The binder covers a patch made up of the exposed edge of the target's N-terminal strand, the end of a neighboring helix and the loop that follows it. The target is a KANL3/Tex30 alpha/beta hydrolase-like domain-containing protein from Reichenbachiellaceae, and the binder is a 91-residue minibinder. Every structure and binding outcome here is computed, and none is measured.

Target sequence: MMELFLNDNLGKISAEVNESPRAQAILILAHGAGAGMHHPFMHSMAQRLADMDITTIRFNFPYMEQGRKSPGSPKANIETWKMVAEYIHNMYPGFPVFLSGKSYGGRMASHLLSAEPLEYVKGIVYFGFPLHAPGKDSKDRADHLKTLQIPQLFLQGSNDKLANIHLIKEVLLELPNPTLEEVSDADHSFNVPKKSGKTKSEIMEFLSSTAASWIKDHLD

Starting binder: MYAVIIQLRDDKGRYWFILPAPDGSVLLVESGTYTAIQQLLPELTQEDLQRGFQLFRYTMRAIRERGLRASLKIEIFDPRGKLVFMARFRS

A model of the two together, with the target as the first chain:
Amino acid sequence: MMELFLNDNLGKISAEVNESPRAQAILILAHGAGAGMHHPFMHSMAQRLADMDITTIRFNFPYMEQGRKSPGSPKANIETWKMVAEYIHNMYPGFPVFLSGKSYGGRMASHLLSAEPLEYVKGIVYFGFPLHAPGKDSKDRADHLKTLQIPQLFLQGSNDKLANIHLIKEVLLELPNPTLEEVSDADHSFNVPKKSGKTKSEIMEFLSSTAASWIKDHLD
Amino acid sequence: MYAVIIQLRDDKGRYWFILPAPDGSVLLVESGTYTAIQQLLPELTQEDLQRGFQLFRYTMRAIRERGLRASLKIEIFDPRGKLVFMARFRS
């Protein structure tokens, strides 16, 4: 486990590095709103990607370090994202960098890149982009995504209550460089009904191999 | 110019400094001579900075793979002496 100093206002945060000796790219993986970098999804994804030659860094947002479950100010979390990205770029010079996150973490990365494009960032991966609240179908949270010129990969469950799959498809029609990989029967946490015949491990394998393959196709 | 300090604390509580040298070698200095360590800090280029990060990463990996109990810290200071990066690993 690592500790990163951000600044006097934001303090220190925890990070973990799953390093690949033959890394082709660096992926920074941010957690969702309610659980930190050690959540089983985060841990499994980071290890799987590292095994596929993608060095993967996880970090906690400051609110999570403080033991809070509510994200608070987006400004503080976007600033944290920027500082982590800059630290990782300095630690891995010459490597293509991909930003990513589960739910909230991915949305914060997209806001960073909309406000400030980073030339070393070659793409962004969403593990369940949170388009709207449950029962509140809207596309408004995606308005900034059309400003991003870099490739954007959307891994979305077809039963995700925070992202109506039909609305996701409408959003992607307006983006410069989108890719959608729909995960049949999966919810926002990428859980599937037992009747689906698929295990969580099979879903994690699909997510990780799809993300790794897509990253390797976008190293330029 | 950046200054890079890498510090290792082993399982016996001893402190070691791991310093990249300009000729590509590595200086390993047991603690107790902090003032002397400051005098050994070379002016570093961007390439020397990358070697500092590589040493930190390689040492962290060796600690994990060998199951050692240790603490590893890297500190990076800008030319004005301001801390701009600090990472700490604990096994």

In the starting model, the binder's sixth strand pairs with the target's edge strand, with backbone hydrogen bonds from Met86, Arg88 and Arg90 to target Phe5, Glu3 and Met1, respectively. The binder's first helix lies against target Met2 and the stretch from Asn90 to Tyr92. Each variant is compared with the parent sequence, meaning the best design up to that point.

Phe56Met, in the binder's first helix, is predicted to bind worse. The phenylalanine packs against target Met2, and with methionine the model no longer settles on a reliable complex. A broad, rigid ring probably supports the flexible Met2 better than another flexible chain does.

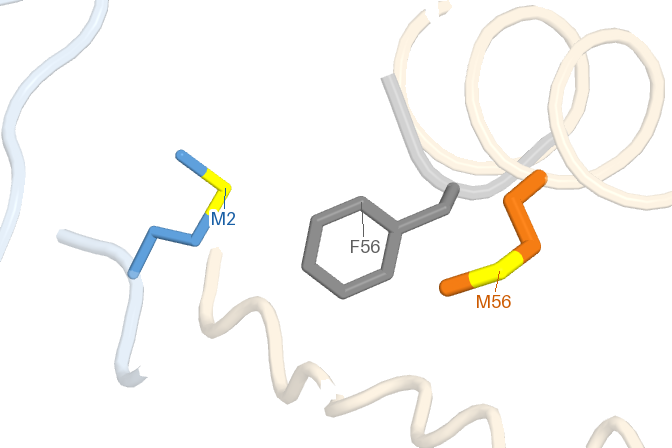
Phe56Met beside target Met2, with the old side chain in gray, the new one in orange and target residues in blue. Here and below, any dashes link polar atoms that lie close in one sampled model; the discussion ignores those that don't recur across predictions.

Arg57Tyr, one position along, leaves predicted binding about the same. Arginine donates a hydrogen bond to the backbone of target Met91 and lies against Tyr92, while tyrosine keeps only the packing. That bond appears dispensable here, but with no gain, Arg57 stays.

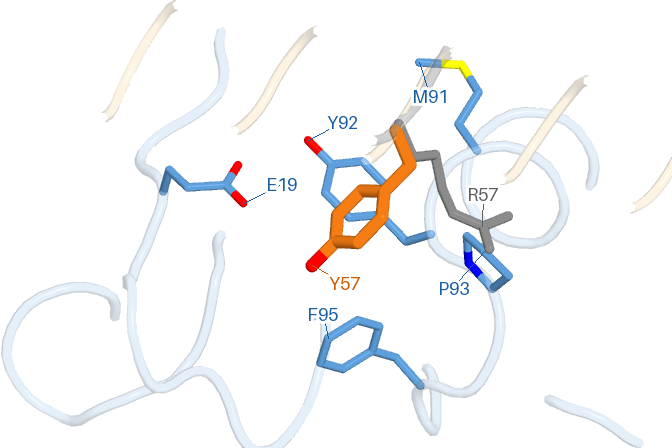
Arg57Tyr with target Glu19, Met91, Tyr92, Pro93 and Phe95, the old binder overlaid on the new pose.

Combining Arg57Phe with Met86His gives a poorer predicted binder. No dependable pose emerges, so the contacts of Arg57 with target Met91 and Tyr92, and of Met86 with Phe5 and Lys12, have no clear replacements. The tolerance for tyrosine at 57 casts some suspicion on the histidine, but neither mutation is tested alone.

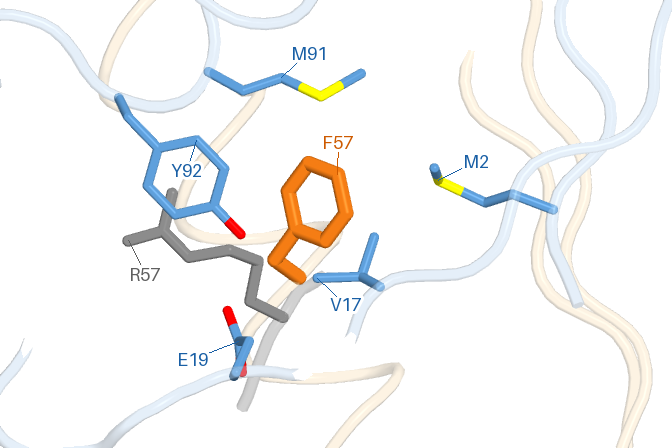
Arg57Phe with target Met2, Val17, Glu19, Met91 and Tyr92.

On the binder's pairing strand, Phe89Val is predicted to destabilize the complex. Phe89 only grazes target Met1 and Met2, yet the valine variant cannot be placed with confidence. Valine suits strands well, so the loss may come from removing a large ring that braces this part of the binder.

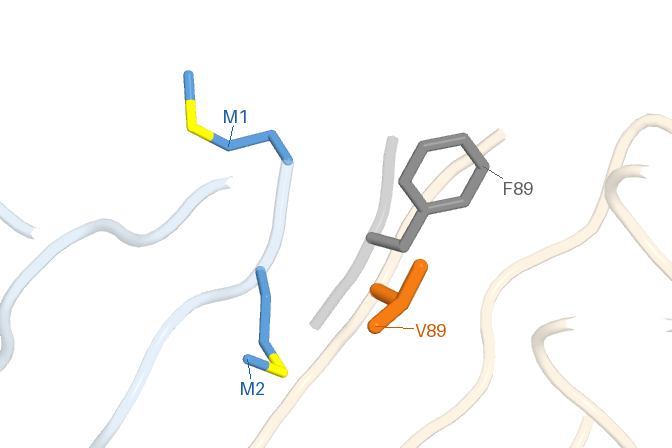
Phe89Val near target Met1 and Met2.

Leu83Phe together with Phe89Ile is predicted to diminish binding. Leu83, in a binder loop, brushes target Phe5, and Phe89 is similarly peripheral, but the docking again becomes uncertain. This fits a need for a ring at 89, although the extra bulk at 83 could also be responsible.

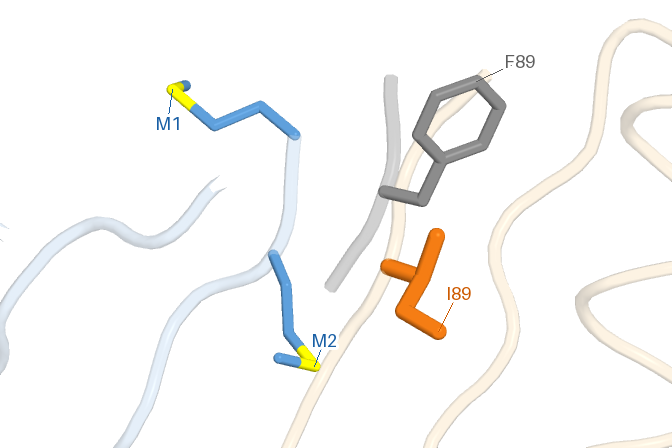
Phe89Ile near target Met1 and Met2.

The pair Leu8Val and Phe53Met is predicted to bind better. Position 8, in the binder's first strand, has no steady target contact either way, and Met53 packs on target Asn90 and Met91 as the phenylalanine does. Binder Gln50 gains a hydrogen bond to Asn90, while binder Arg88 comes close to the like charge of target Lys12. A pliable methionine may let the helix seat more comfortably, but the two effects cannot be separated. Both mutations enter the parent sequence.

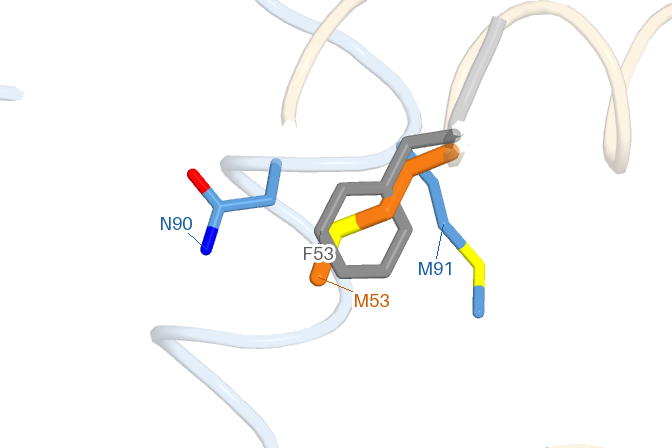
Phe53Met with target Asn90 and Met91, the old binder overlaid on the new pose.

Val84Leu, on the pairing strand, is a better predicted binder and is carried forward. Valine has only a glancing contact with target Tyr87, and leucine has no consistent contact at all. The interface contacts do not explain the gain.

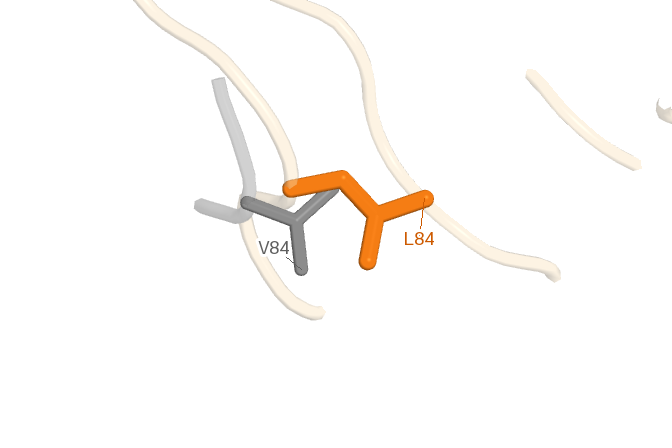
Val84Leu, with no target residue close enough to be drawn.

With Met53Val, the design is predicted to bind worse. In the current parent sequence, Met53 reaches target Tyr87 as well as Asn90 and Met91, and the shorter valine loses Tyr87. Binder Gln50 shifts its hydrogen bond to the Asn90 backbone and binder Gln54 gains one to the Met91 backbone, evidently without compensating. Valine probably lacks the reach, and its beta branching is also a poor fit for a helix.

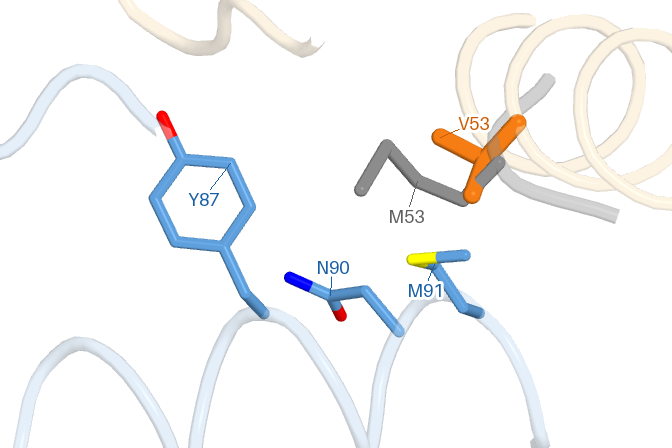
Met53Val with target Tyr87, Asn90 and Met91.

Phe85His is predicted to stabilize the complex. Both rings pack against target Tyr87 from the pairing strand, and the adjacent binder Met86 picks up packing on target Lys12. Histidine keeps a flat face while being smaller and more polar, which may suit a spot near Tyr87 and Asn90. It joins the parent sequence.

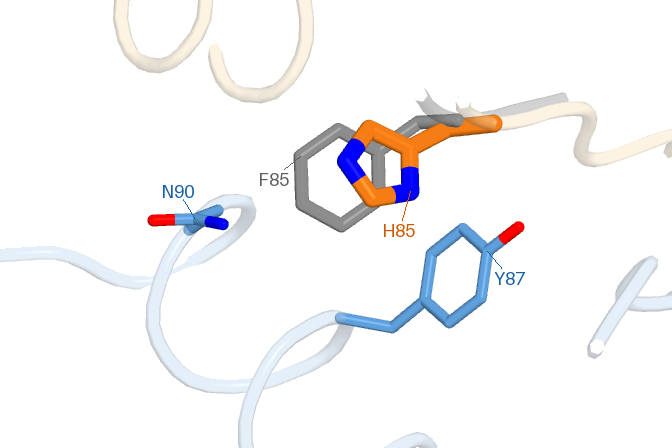
Phe85His with target Tyr87 and Asn90.

In the binder's third strand, Ser25Arg makes a poorer predicted binder. Neither residue holds a contact with the target, and the one addition, a hydrogen bond from binder Gln50 to target His89, does not account for a loss. The cause may lie within the binder.

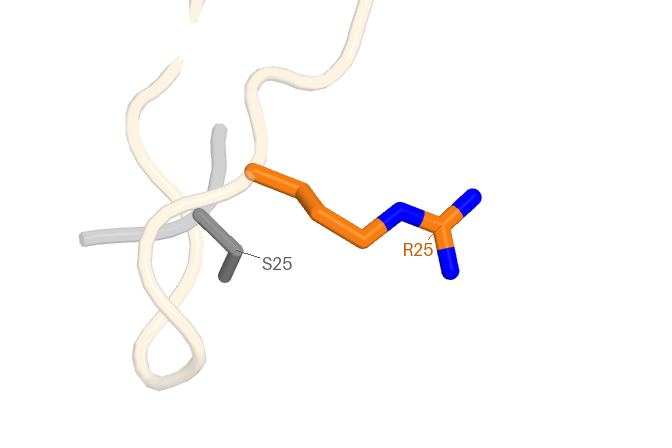
Ser25Arg, with no target residue close enough to be drawn.

The double mutation Met53Leu and Gln54Leu is predicted to bind far worse. Leu53 still meets target Tyr87, Asn90 and Met91, and Leu54 packs on Pro93 as the glutamine does, so the contacts offer little explanation. One possibility is that position 54, next to the target's loop, is better served by a polar amide, but this variant cannot assign the loss to either mutation.

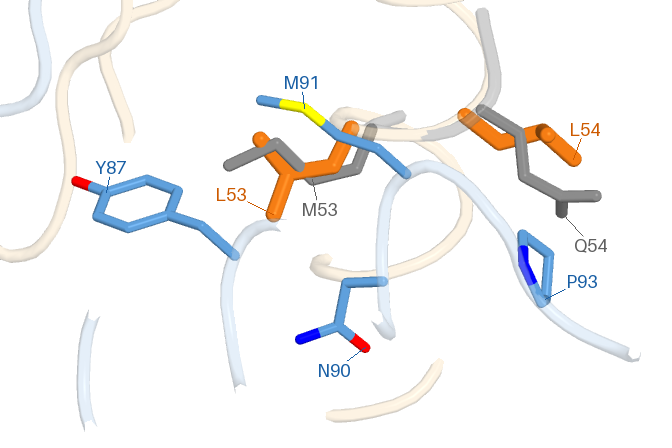
Met53Leu and Gln54Leu with target Tyr87, Asn90, Met91 and Pro93.

Phe89Pro is predicted to diminish binding sharply. The light contact with target Met1 and Met2 gives way to a complex with no trustworthy pose. Besides removing the aromatic ring, proline lacks a backbone NH and distorts strands. Here it falls between binder Arg88 and Arg90, so it probably disrupts their pairing with the target.

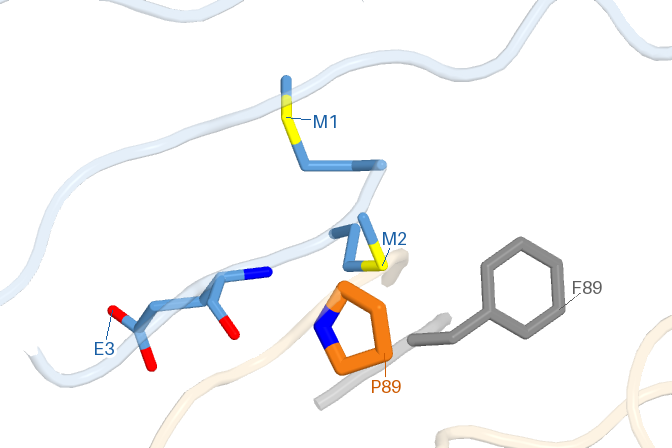
Phe89Pro near target Met1, Met2 and Glu3, the variant overlaid on the earlier design's pose.

Gln39Thr, in the binder's fourth strand, is predicted to boost binding greatly and becomes part of the parent sequence. Neither side chain has a steady target contact, and the changes appear along the binder's first helix. Gln46 gains a hydrogen bond to target Asn90, Leu49 packs on that same residue, and Gln50 bonds to target His89, while Arg61 loses packing on target Glu19. Threonine favors strands and may firm up the fold that presents the helix.

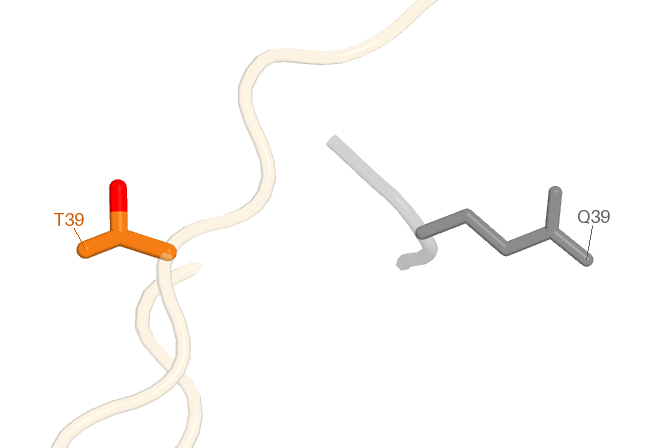
Gln39Thr, the old binder overlaid on the new pose, with no target residue close enough to be drawn.

Met86Ala makes little difference to predicted binding, and Met86 stays. Alanine gives up packing on target Glu3 and Lys12 but still touches Phe5, and the binder backbone keeps its hydrogen bonds to Phe5 and Tyr87. The main chain seems to do most of the work here, although the earlier histidine variant leaves open whether every side chain fits.

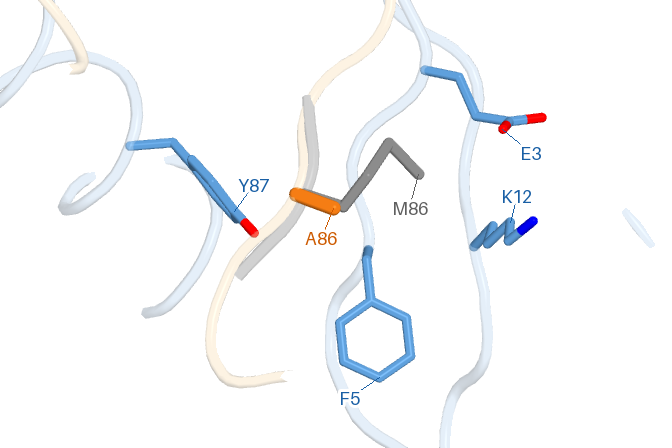
Met86Ala with target Glu3, Phe5, Lys12 and Tyr87.

The charge reversal Arg61Glu, in the first helix, is predicted to bind about as well as the parent sequence and is not kept. A salt bridge with target Glu19 is replaced by neighboring negative charges. The pair probably sits at the rim, where water screens both attraction and repulsion.

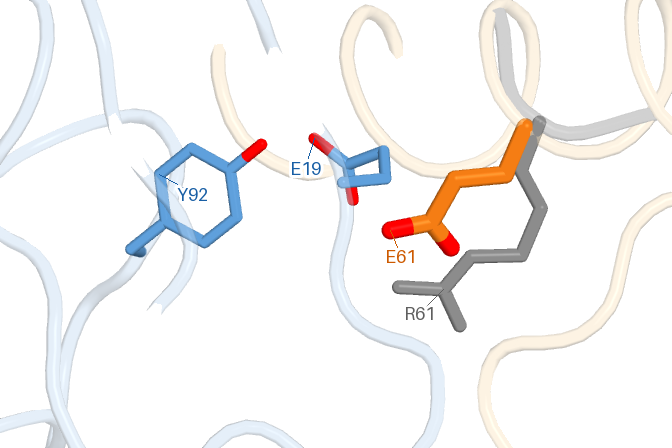
Arg61Glu with target Glu19 and Tyr92.

Met53Leu on its own is neutral for predicted binding, so methionine remains. Leucine preserves the packing on target Tyr87, Asn90 and Met91, though the hydrogen bonds from binder Gln46 to Asn90 and from Gln50 to His89 disappear. This points to Gln54Leu as the likelier cause of the earlier large loss, with the caveat that the parent sequence has since gained Thr39.

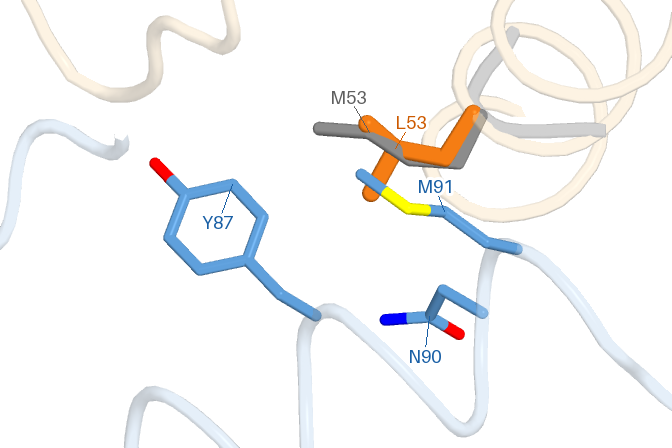
Met53Leu with target Tyr87, Asn90 and Met91.

When Met53Phe is paired with Phe89Tyr, predicted binding is essentially unchanged, and neither is adopted. Phe53 covers target Tyr87, Asn90 and Met91, while binder Leu49 loses its packing on Asn90 and Gln50 its hydrogen bond to it. Tyr89 skims target Met1 and Met2 as phenylalanine does. Unless the mutations offset each other, this supports an aromatic preference at 89 and some freedom among larger hydrophobic residues at 53.

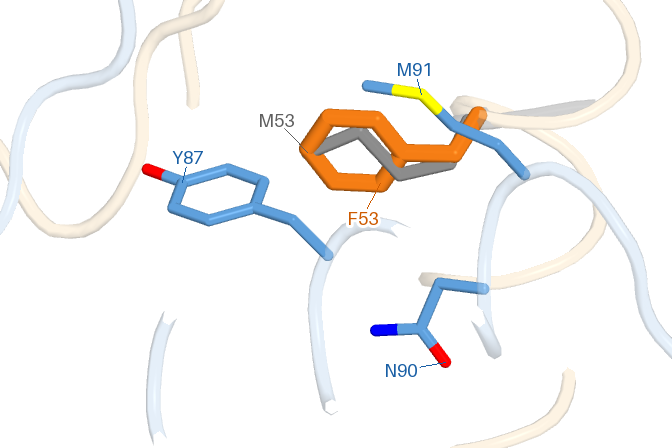
Met53Phe with target Tyr87, Asn90 and Met91.

The best design overall carries Leu8Val, Gln39Thr, Phe53Met, Val84Leu and Phe85His. It is predicted to bind far better than the starting binder, and its interface is modelled with confidence.

Final binder: MYAVIIQVRDDKGRYWFILPAPDGSVLLVESGTYTAIQTLLPELTQEDLQRGMQLFRYTMRAIRERGLRASLKIEIFDPRGKLLHMARFRS

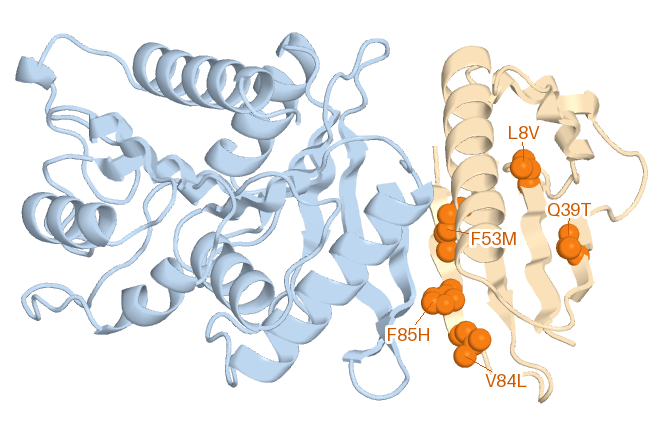
The whole final complex, with the target in pale blue, the binder in pale orange and side chains that differ from the start as orange spheres.

For this target, the predictions favor an unbroken binder strand whose backbone at 86, 88 and 90 pairs with target Phe5, Glu3 and Met1. Along that strand they favor histidine over phenylalanine at 85, against target Tyr87, and an aromatic residue at 89. Smaller aliphatic residues at 89 are best avoided, and proline especially so.

On the binder's helix, they favor phenylalanine at 56 against target Met2, and a sizeable hydrophobic residue at 53 across target Tyr87, Asn90 and Met91, where valine appears too short. Glutamines at 46 and 50 supply hydrogen bonds around the end of the target helix, and glutamine looks safer than leucine at 54, beside target Pro93. Position 57 accepts arginine or tyrosine, while the charge at 61 and the long side chain at 86 seem to matter little. Away from direct contact, the predictions favor Thr39 and Leu84 and disfavor arginine at 25, so the residues that support the binding surface also deserve attention.